The target is CcdB, a bacterial toxin that poisons DNA gyrase. Its site combines a hydrophobic patch, formed by the C-terminal helix and neighbouring strands and loops, with a basic loop to one side.

Target sequence: MGGGRGPALREVPAVLMRFDVHRVAGSDVTLALKVQSDFHDHLDTCVVVPLIPLARTKMKPALRLQPVFNVAGQPYMLATPALASVPVGDLGDRVGSLADQHSVIVDALDFLFQGF

Starting minibinder, 66 residues: YGRDLSDKDLVRLAAAVAKFNEKLRAQGIDPPSFIFDKGDVTEEDEKAVEKWLRDLFAFLKKELGY

Structure prediction before any mutation:
């Protein structure tokens, strides 16, 4: 039975859930928080916000704009103004999820988007 | 009241930030790096970030049509 695309396997990466935290190609220390919603079957990129280890910066996070979250036992600052569209292939292993913090993350993005 | 931005709004926001940073680089100005990859920050760096954020917010207001 020869269907058109039947034997062509879809090399689809694991589902990238909103607010999953991933390692990033080219960085040993910075993580990426996926803030775009779920569907990447047909997209090459997704919008992420960097998570920077708090120990790597001595500046105070801008409170509402740059909240601090615990990821895998370490505190990270959400660098909301540095959000970027990145190739999905740049996202490595999932190291956690901040879905339970979604309201704080959404508030930070809305704050940036609307300019308070 | 954080609004839950659509994927389209997030893409627009990311593109606007990228455009702002491209404009700075075209003027020979590097955006403050401490947001992405720094461990140590001086008081001058803090002031530079505050100015960068203020300018970014002004740019976003115009670019996104508030």
């Amino acid at each position: 039975m020869g269907g058109g695309r039947g034997p062509a396997l879809r090399e689809v990466p694991a589902v990238l859930m909103r607010f999953d935290v991933h390692r990033v190609a080219g960085s040993d220390v910075t993580l990426a928080l996926k803030v775009q919603s779920d569907f990447h079957d047909h997209l090459d990129t997704c919008v992420v916000v960097p998570l920077i280890p708090l120990a790597r910066t001595k500046m105070k996070p801008a409170l509402r704009l740059q909240p601090v979250f615990n990821v895998a036992g370490q505190p990270y600052m959400l660098a909301t103004p540095a959000l970027a569209s990145v190739p999905v292939g740049d996202l490595g292993d999932r190291v956690g999820s901040l879905a339970d913090q979604h309201s704080v993350i959404v508030d930070a993005l809305d704050f940036l988007f609307q300019g308070f | 009241y954080g609004r839950d931005l659509s994927d389209k709004d997030l893409v627009r926001l990311a593109a606007a930030v990228a455009k702002f940073n491209e404009k700075l680089r075209a003027q020979g100005i590097d955006p403050p790096s401490f947001i992405f990859d720094k461990g140590d920050v001086t008081e001058e760096d803090e002031k530079a970030v505050e100015k960068w954020l203020r300018d970014l917010f002004a740019f976003l207001k115009k670019e996104l049509g508030y």

The binder's first helix lays L10, L13, A14 and V17 against a surface that includes target V47, L83, L109, L112 and F113. Its third helix covers target P81 and L112, while the short second helix and following loop face the basic loop around target K58. All structures here are computed, and each verdict on binding is a prediction from the modelled interface, not a measurement. Each round is compared with the baseline, the best design so far.

## Round 1: D7L, V41F

Here's my read on D7L with V41F: probably a large loss in predicted affinity. Binder D7, on the first helix, hydrogen-bonds to target S37, which a leucine side chain cannot do, and loop residue V41 grazes target K58 and M59. The variant cannot be placed reliably, so either change could be responsible.

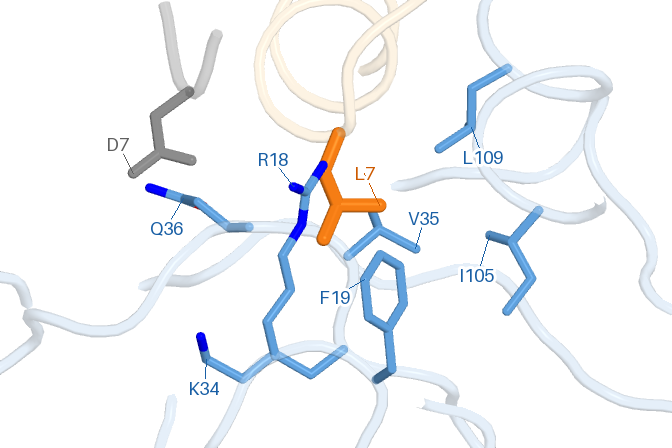
D7L on the baseline pose near target R18, F19, K34, V35, Q36, I105 and L109, with the old side chain gray, the new orange and target residues blue. In every panel, a dashed line is a polar contact in that particular model; the text goes by what most predictions agree on, which may be fewer bonds.

## Round 2: D4V, G39D

If D4V and G39D were made, predicted binding would probably be untouched. Valine gives up binder D4's salt bridge to target R18, while position 39 still only brushes target K58. A new bridge from binder D37 to target R56 may compensate. Ties leave the baseline in place.

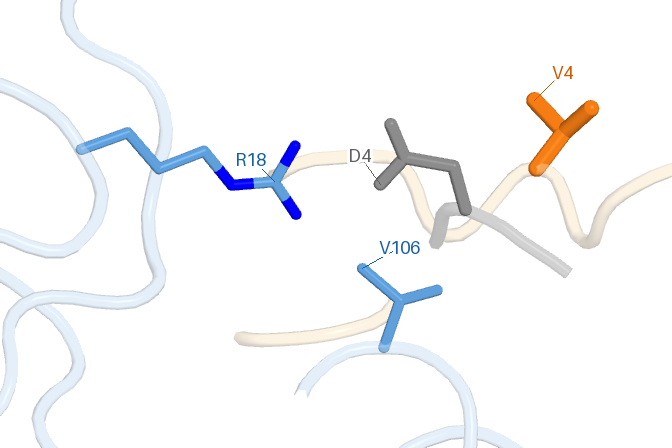
D4V beside target R18 and V106.

## Round 3: F36R, V41N, L56E

Under F36R, V41N and L56E, predicted binding is severely impaired. The original residues touch the target lightly at most, and the variant has no dependable pose. I suspect the cost lies in putting charge near hydrophobic surfaces, as at binder position 56 beside target P81 and L112.

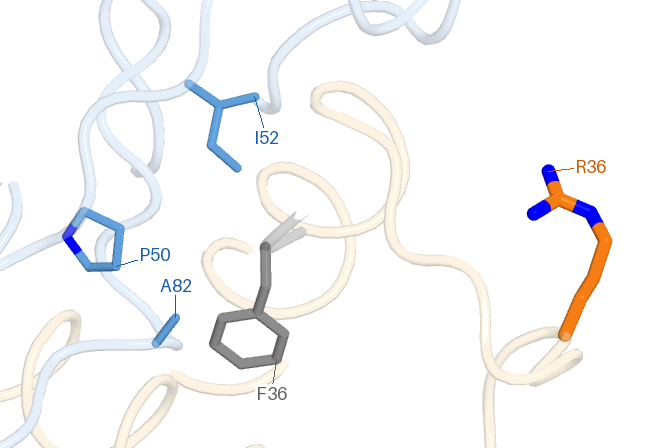
F36R on the baseline pose, near target P50, I52 and A82.

## Round 4: D7N, R12H, L13V

My read on D7N, R12H and L13V is a probable loss in predicted affinity. All sit on the first helix, where D7 bonds to target S37, R12 skims target F113, and L13 nestles among target L83, L112 and F113. Valine may be too short for that pocket, but the new geometry is uncertain.

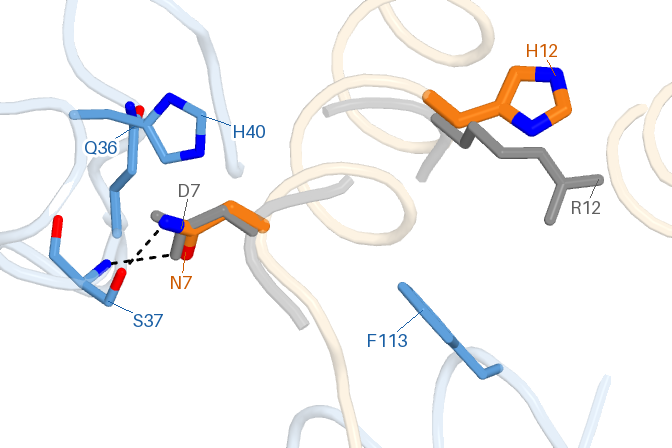
D7N and R12H with target Q36, S37, H40 and F113.

## Round 5: R3E, F34A

If R3E and F34A were made, modelled binding would probably be compromised. Binder R3 loses its salt bridge to target D110 and hydrogen bond to target Q114, and alanine gives up F34's contact with target M59. Binder D4's bridge also goes, though F36 gains target I52 and A79. Repulsion between the new glutamate and target D110 may contribute.

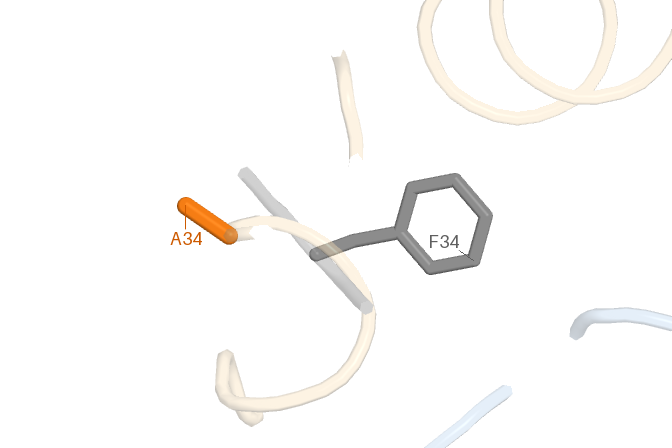
F34A, with the old binder laid onto the new pose.

## Round 6: R3F, K38R

Under R3F and K38R, predicted binding is preserved. Phenylalanine only brushes target V106 and D110, and position 38 loses its faint touch on target T57. Binder R3's salt bridge therefore looks dispensable, although a new one between binder D37 and target R56 may cover for it.

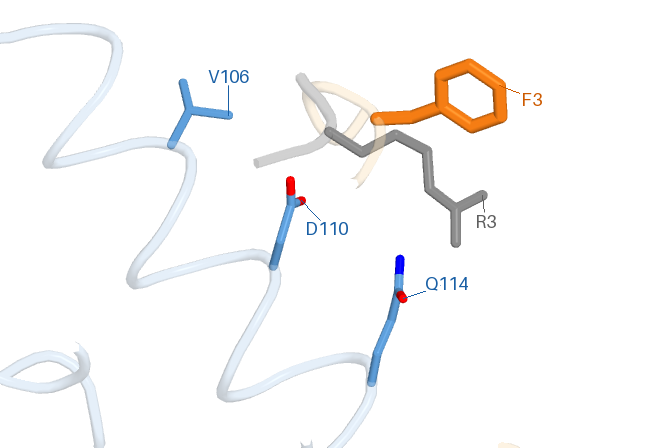
R3F beside target V106, D110 and Q114.

## Round 7: F34Y, I35K, F57M

For F34Y, I35K and F57M, I expect no real difference in affinity. Tyrosine keeps target M59, adds target I52, M77, A79 and A82, and hydrogen-bonds to target Q66, while binder position 35 stays peripheral. Methionine keeps target L112 but loses target L65, F111 and G115. Gains and losses may cancel.

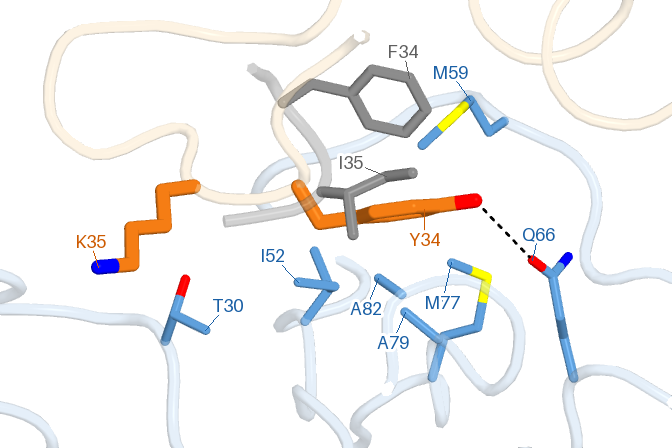
F34Y and I35K overlaid in the new pose, with target T30, I52, M59, Q66, M77, A79 and A82.

## Round 8: A26K, K38E, E46A

With A26K, K38E and E46A, predicted binding would probably be unchanged. Binder position 26 stays off the interface, 38 trades a glancing contact with target T57 for one with target R56, and alanine loosens E46's contact with target M59. None of the three original side chains seems essential here.

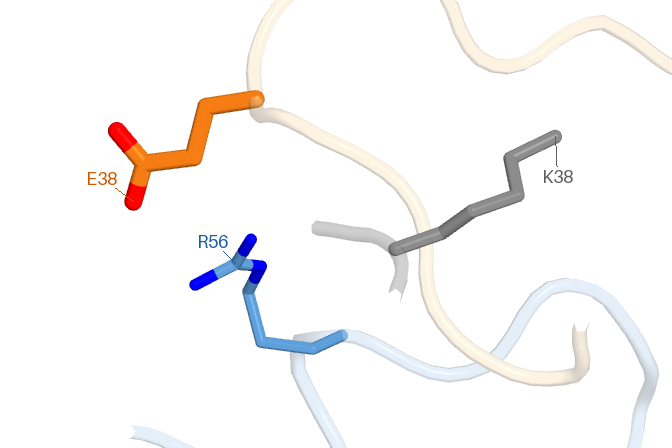
K38E overlaid in the new pose, near target R56.

## Round 9: R3L, Y66Q

Binding under R3L and Y66Q is predicted to hold. Leucine again forfeits the bridge to target D110. At the binder's C-terminus, glutamine keeps tyrosine's hydrogen bond to the backbone of target F113 and still rests on target Q114, suggesting that the ring is optional.

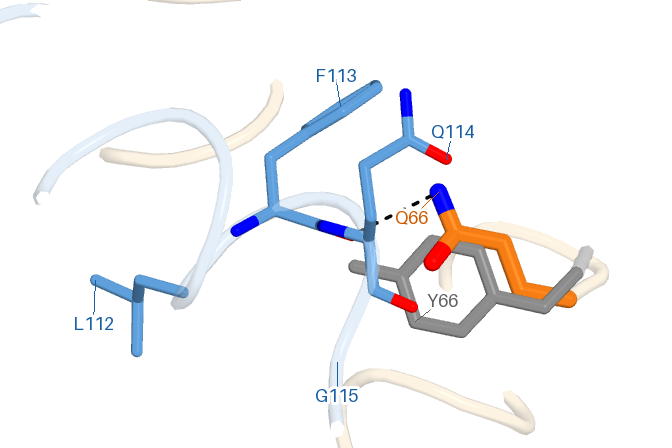
Y66Q beside target L112, F113, Q114 and G115.

## Round 10: R3M, G39W, E46F

My read on R3M, G39W and E46F is a large drop in predicted affinity. There is no trustworthy pose to explain it. Since other hydrophobic residues are tolerated at binder position 3, I suspect the bulky rings replacing loop residue G39, near target K58, and third-helix E46, against target M59.

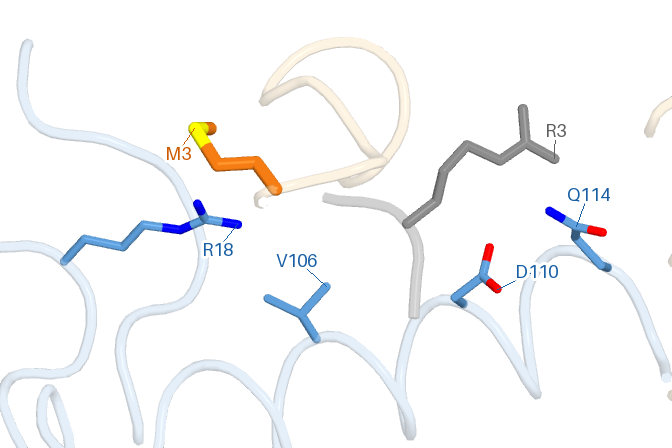
R3M on the baseline pose, near target R18, V106, D110 and Q114.

## Round 11: K38E, D40E

If K38E and D40E were made, computed binding would probably stay level. Neither glutamate holds a lasting contact, and binder D40's salt bridge to target K58 disappears. Instead, the backbones of binder F34 and F36 bond to target K58 and R56, perhaps making up the difference.

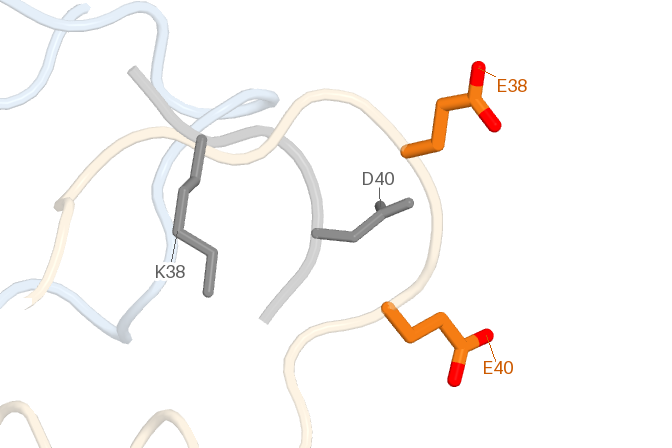
K38E and D40E, with the old binder laid onto the new pose.

## Round 12: E46L, W52M, L56Y

Under E46L, W52M and L56Y, predicted binding is badly impaired. On the baseline's third helix, E46 meets target M59, W52 covers target P81, and L56 lies near target P81 and L112. Reshaping this face may spoil its fit, but the variant has no reliable placement to confirm that.

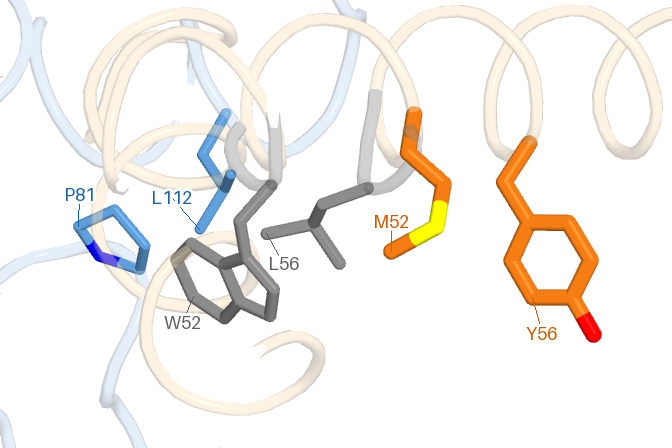
L56Y and W52M on the baseline pose, by target P81 and L112.

## Round 13: D9E, D37A, Y66T

Here's my read on D9E, D37A and Y66T: probably a gain in predicted affinity. Binder E9 and T66 both retain contact with target F113, threonine keeping the hydrogen bond to its backbone, while alanine drops a faint contact with target R56. Elsewhere, binder F36 settles against target I52 and M77, and R3 swaps its bridge to target D110 for a backbone hydrogen bond. The loop's new packing may help, though no single change can be credited. All three enter the baseline.

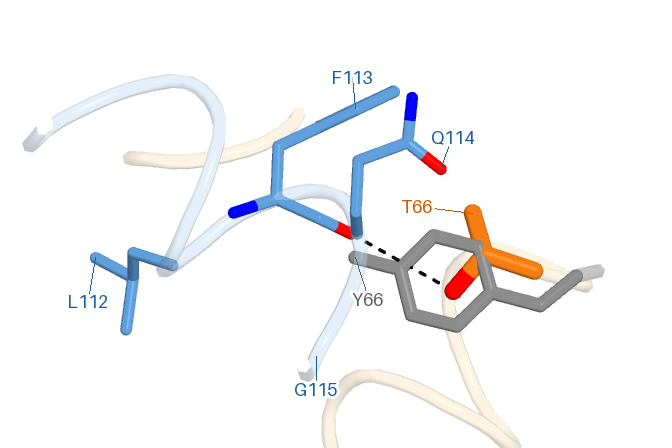
Y66T beside target L112, F113, Q114 and G115.

## Round 14: R3V, F57V

If R3V and F57V were made, predicted binding would probably be unaffected. Binder position 3 now holds target D110 through its backbone, which valine does too. Position 57 leaves target L65 and L112 but keeps target G115 and gains F116, so a smaller hydrophobic residue seems acceptable.

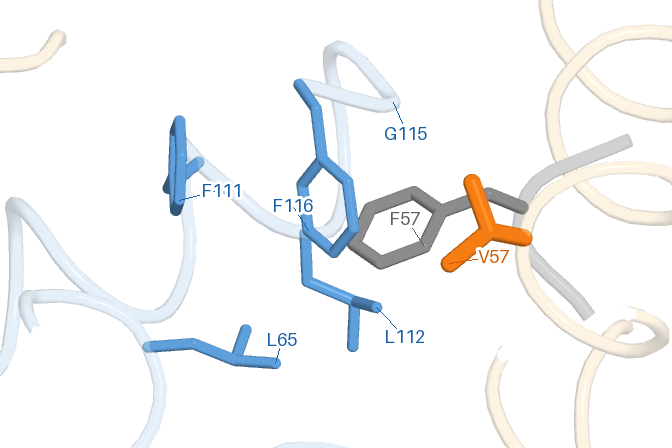
F57V among target L65, F111, L112, G115 and F116.

## Round 15: L13F, L56F

Under L13F and L56F, modelled binding is sharply impaired. Binder F13 still meets target L83, L112 and F113, but F56 makes no lasting contact. Nearby, binder L10 loses target L109 and binder E9 loses target F113, as though the larger rings were wedging the surfaces apart.

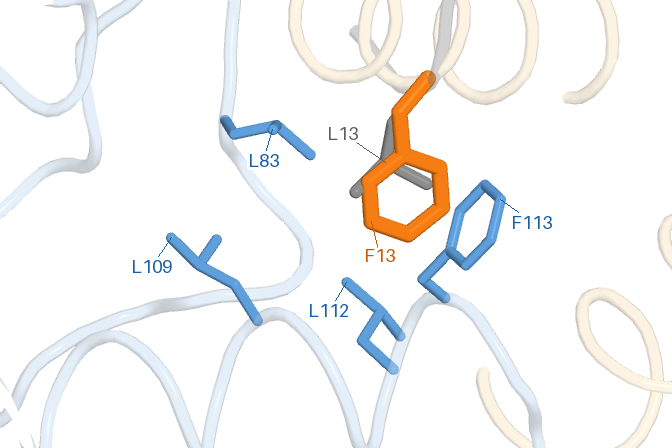
L13F among target L83, L109, L112 and F113.

## Round 16: L60T, L64E

For L60T with L64E, I expect a large loss in affinity. These third-helix leucines cover target L112 and F113, respectively. No credible pose emerges, but a small polar residue and a charged one would plausibly make poor partners for that greasy surface.

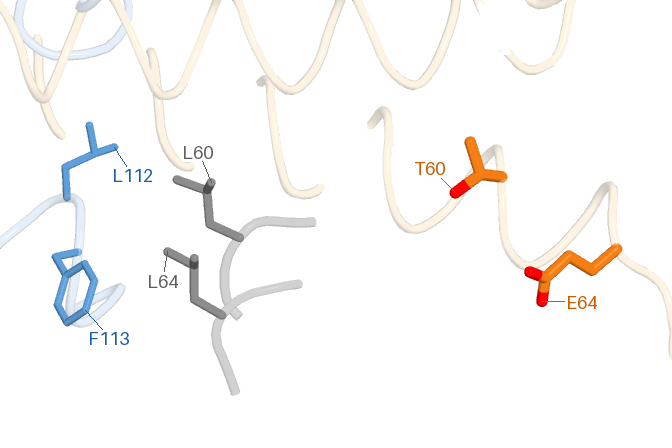
L60T and L64E on the baseline pose, by target L112 and F113.

## Round 17: D7T, E9Y, F36I

If D7T, E9Y and F36I were made, predicted binding would probably be heavily compromised. In the baseline, D7 bonds to target S37, E9 leans on target F113, and F36 covers target I52, M77 and A79. The variant's placement is unresolved. Every replacement of binder D7 so far accompanies a loss, though never as a lone change.

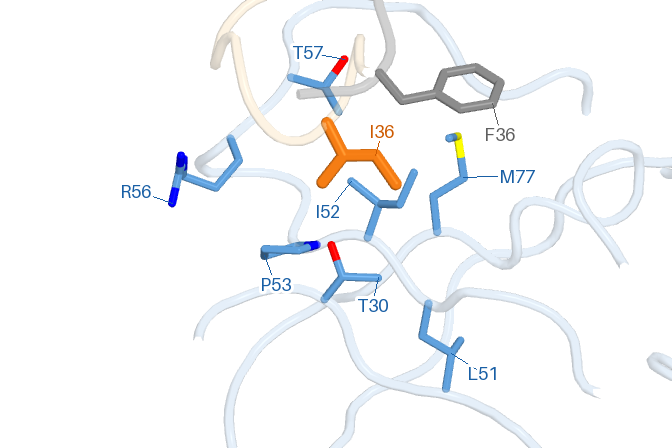
F36I on the baseline pose, near target T30, L51, I52, P53, R56, T57 and M77.

## Round 18: P32D, F36Y

Under P32D and F36Y, predicted binding is greatly improved, and both are carried forward. Tyrosine stays against target I52 and adds a hydrogen bond to target T30, a job suited to its hydroxyl. Binder position 32 has no steady contact before or after, yet the backbone of S33 now bonds to target K58, and that of I35 to target T57 and K58. Removing proline may free this segment to pair with the target's loop, but the two changes cannot be separated.

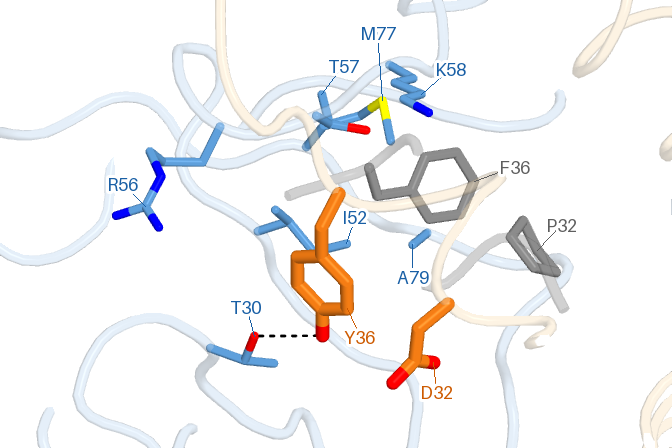
F36Y and P32D with target T30, I52, R56, T57, K58, M77 and A79.

## What the target wants

The best design overall carries D9E, P32D, F36Y, D37A and Y66T, and is predicted to bind far better than the start, with a confidently modelled interface.

Final sequence: YGRDLSDKELVRLAAAVAKFNEKLRAQGIDPDSFIYAKGDVTEEDEKAVEKWLRDLFAFLKKELGT

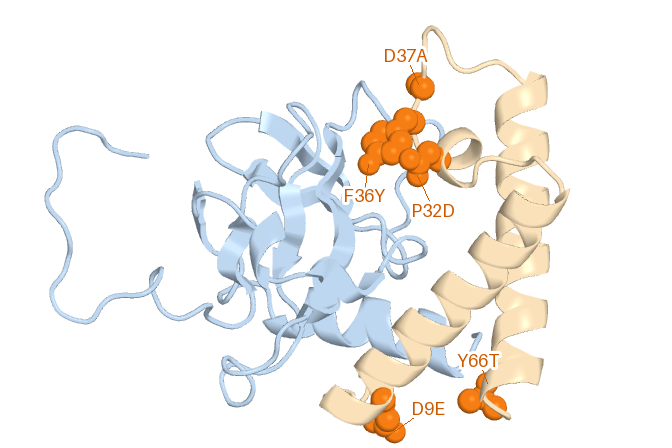
The final complex, target pale blue and binder pale orange, with side chains that differ from the start as orange spheres.

The predictions favor a closely fitted hydrophobic core: binder L5, L10, L13, A14 and V17 over target V47, L83, L109 and F113, binder W52, L53 and L56 on target P81, and binder L60 and L64 on target L112 and F113. At the rim, they favor aspartate at binder position 7 for target S37, and tyrosine at 36, together with aspartate in place of proline at 32, in a segment whose backbone bonds to target R56 through K58.

Binder positions 3, 38 and 66 are more forgiving, and 57 accepts smaller hydrophobic residues. Simply adding acidic residues at 38 or 39, opposite the basic loop, brings no predicted gain. Because the changes come in groups, the warnings are inferences: avoid resizing binder L13 or L56, replacing D7, putting polar residues at 56, 60 or 64, or crowding 39, 41 and 46 with aromatic rings.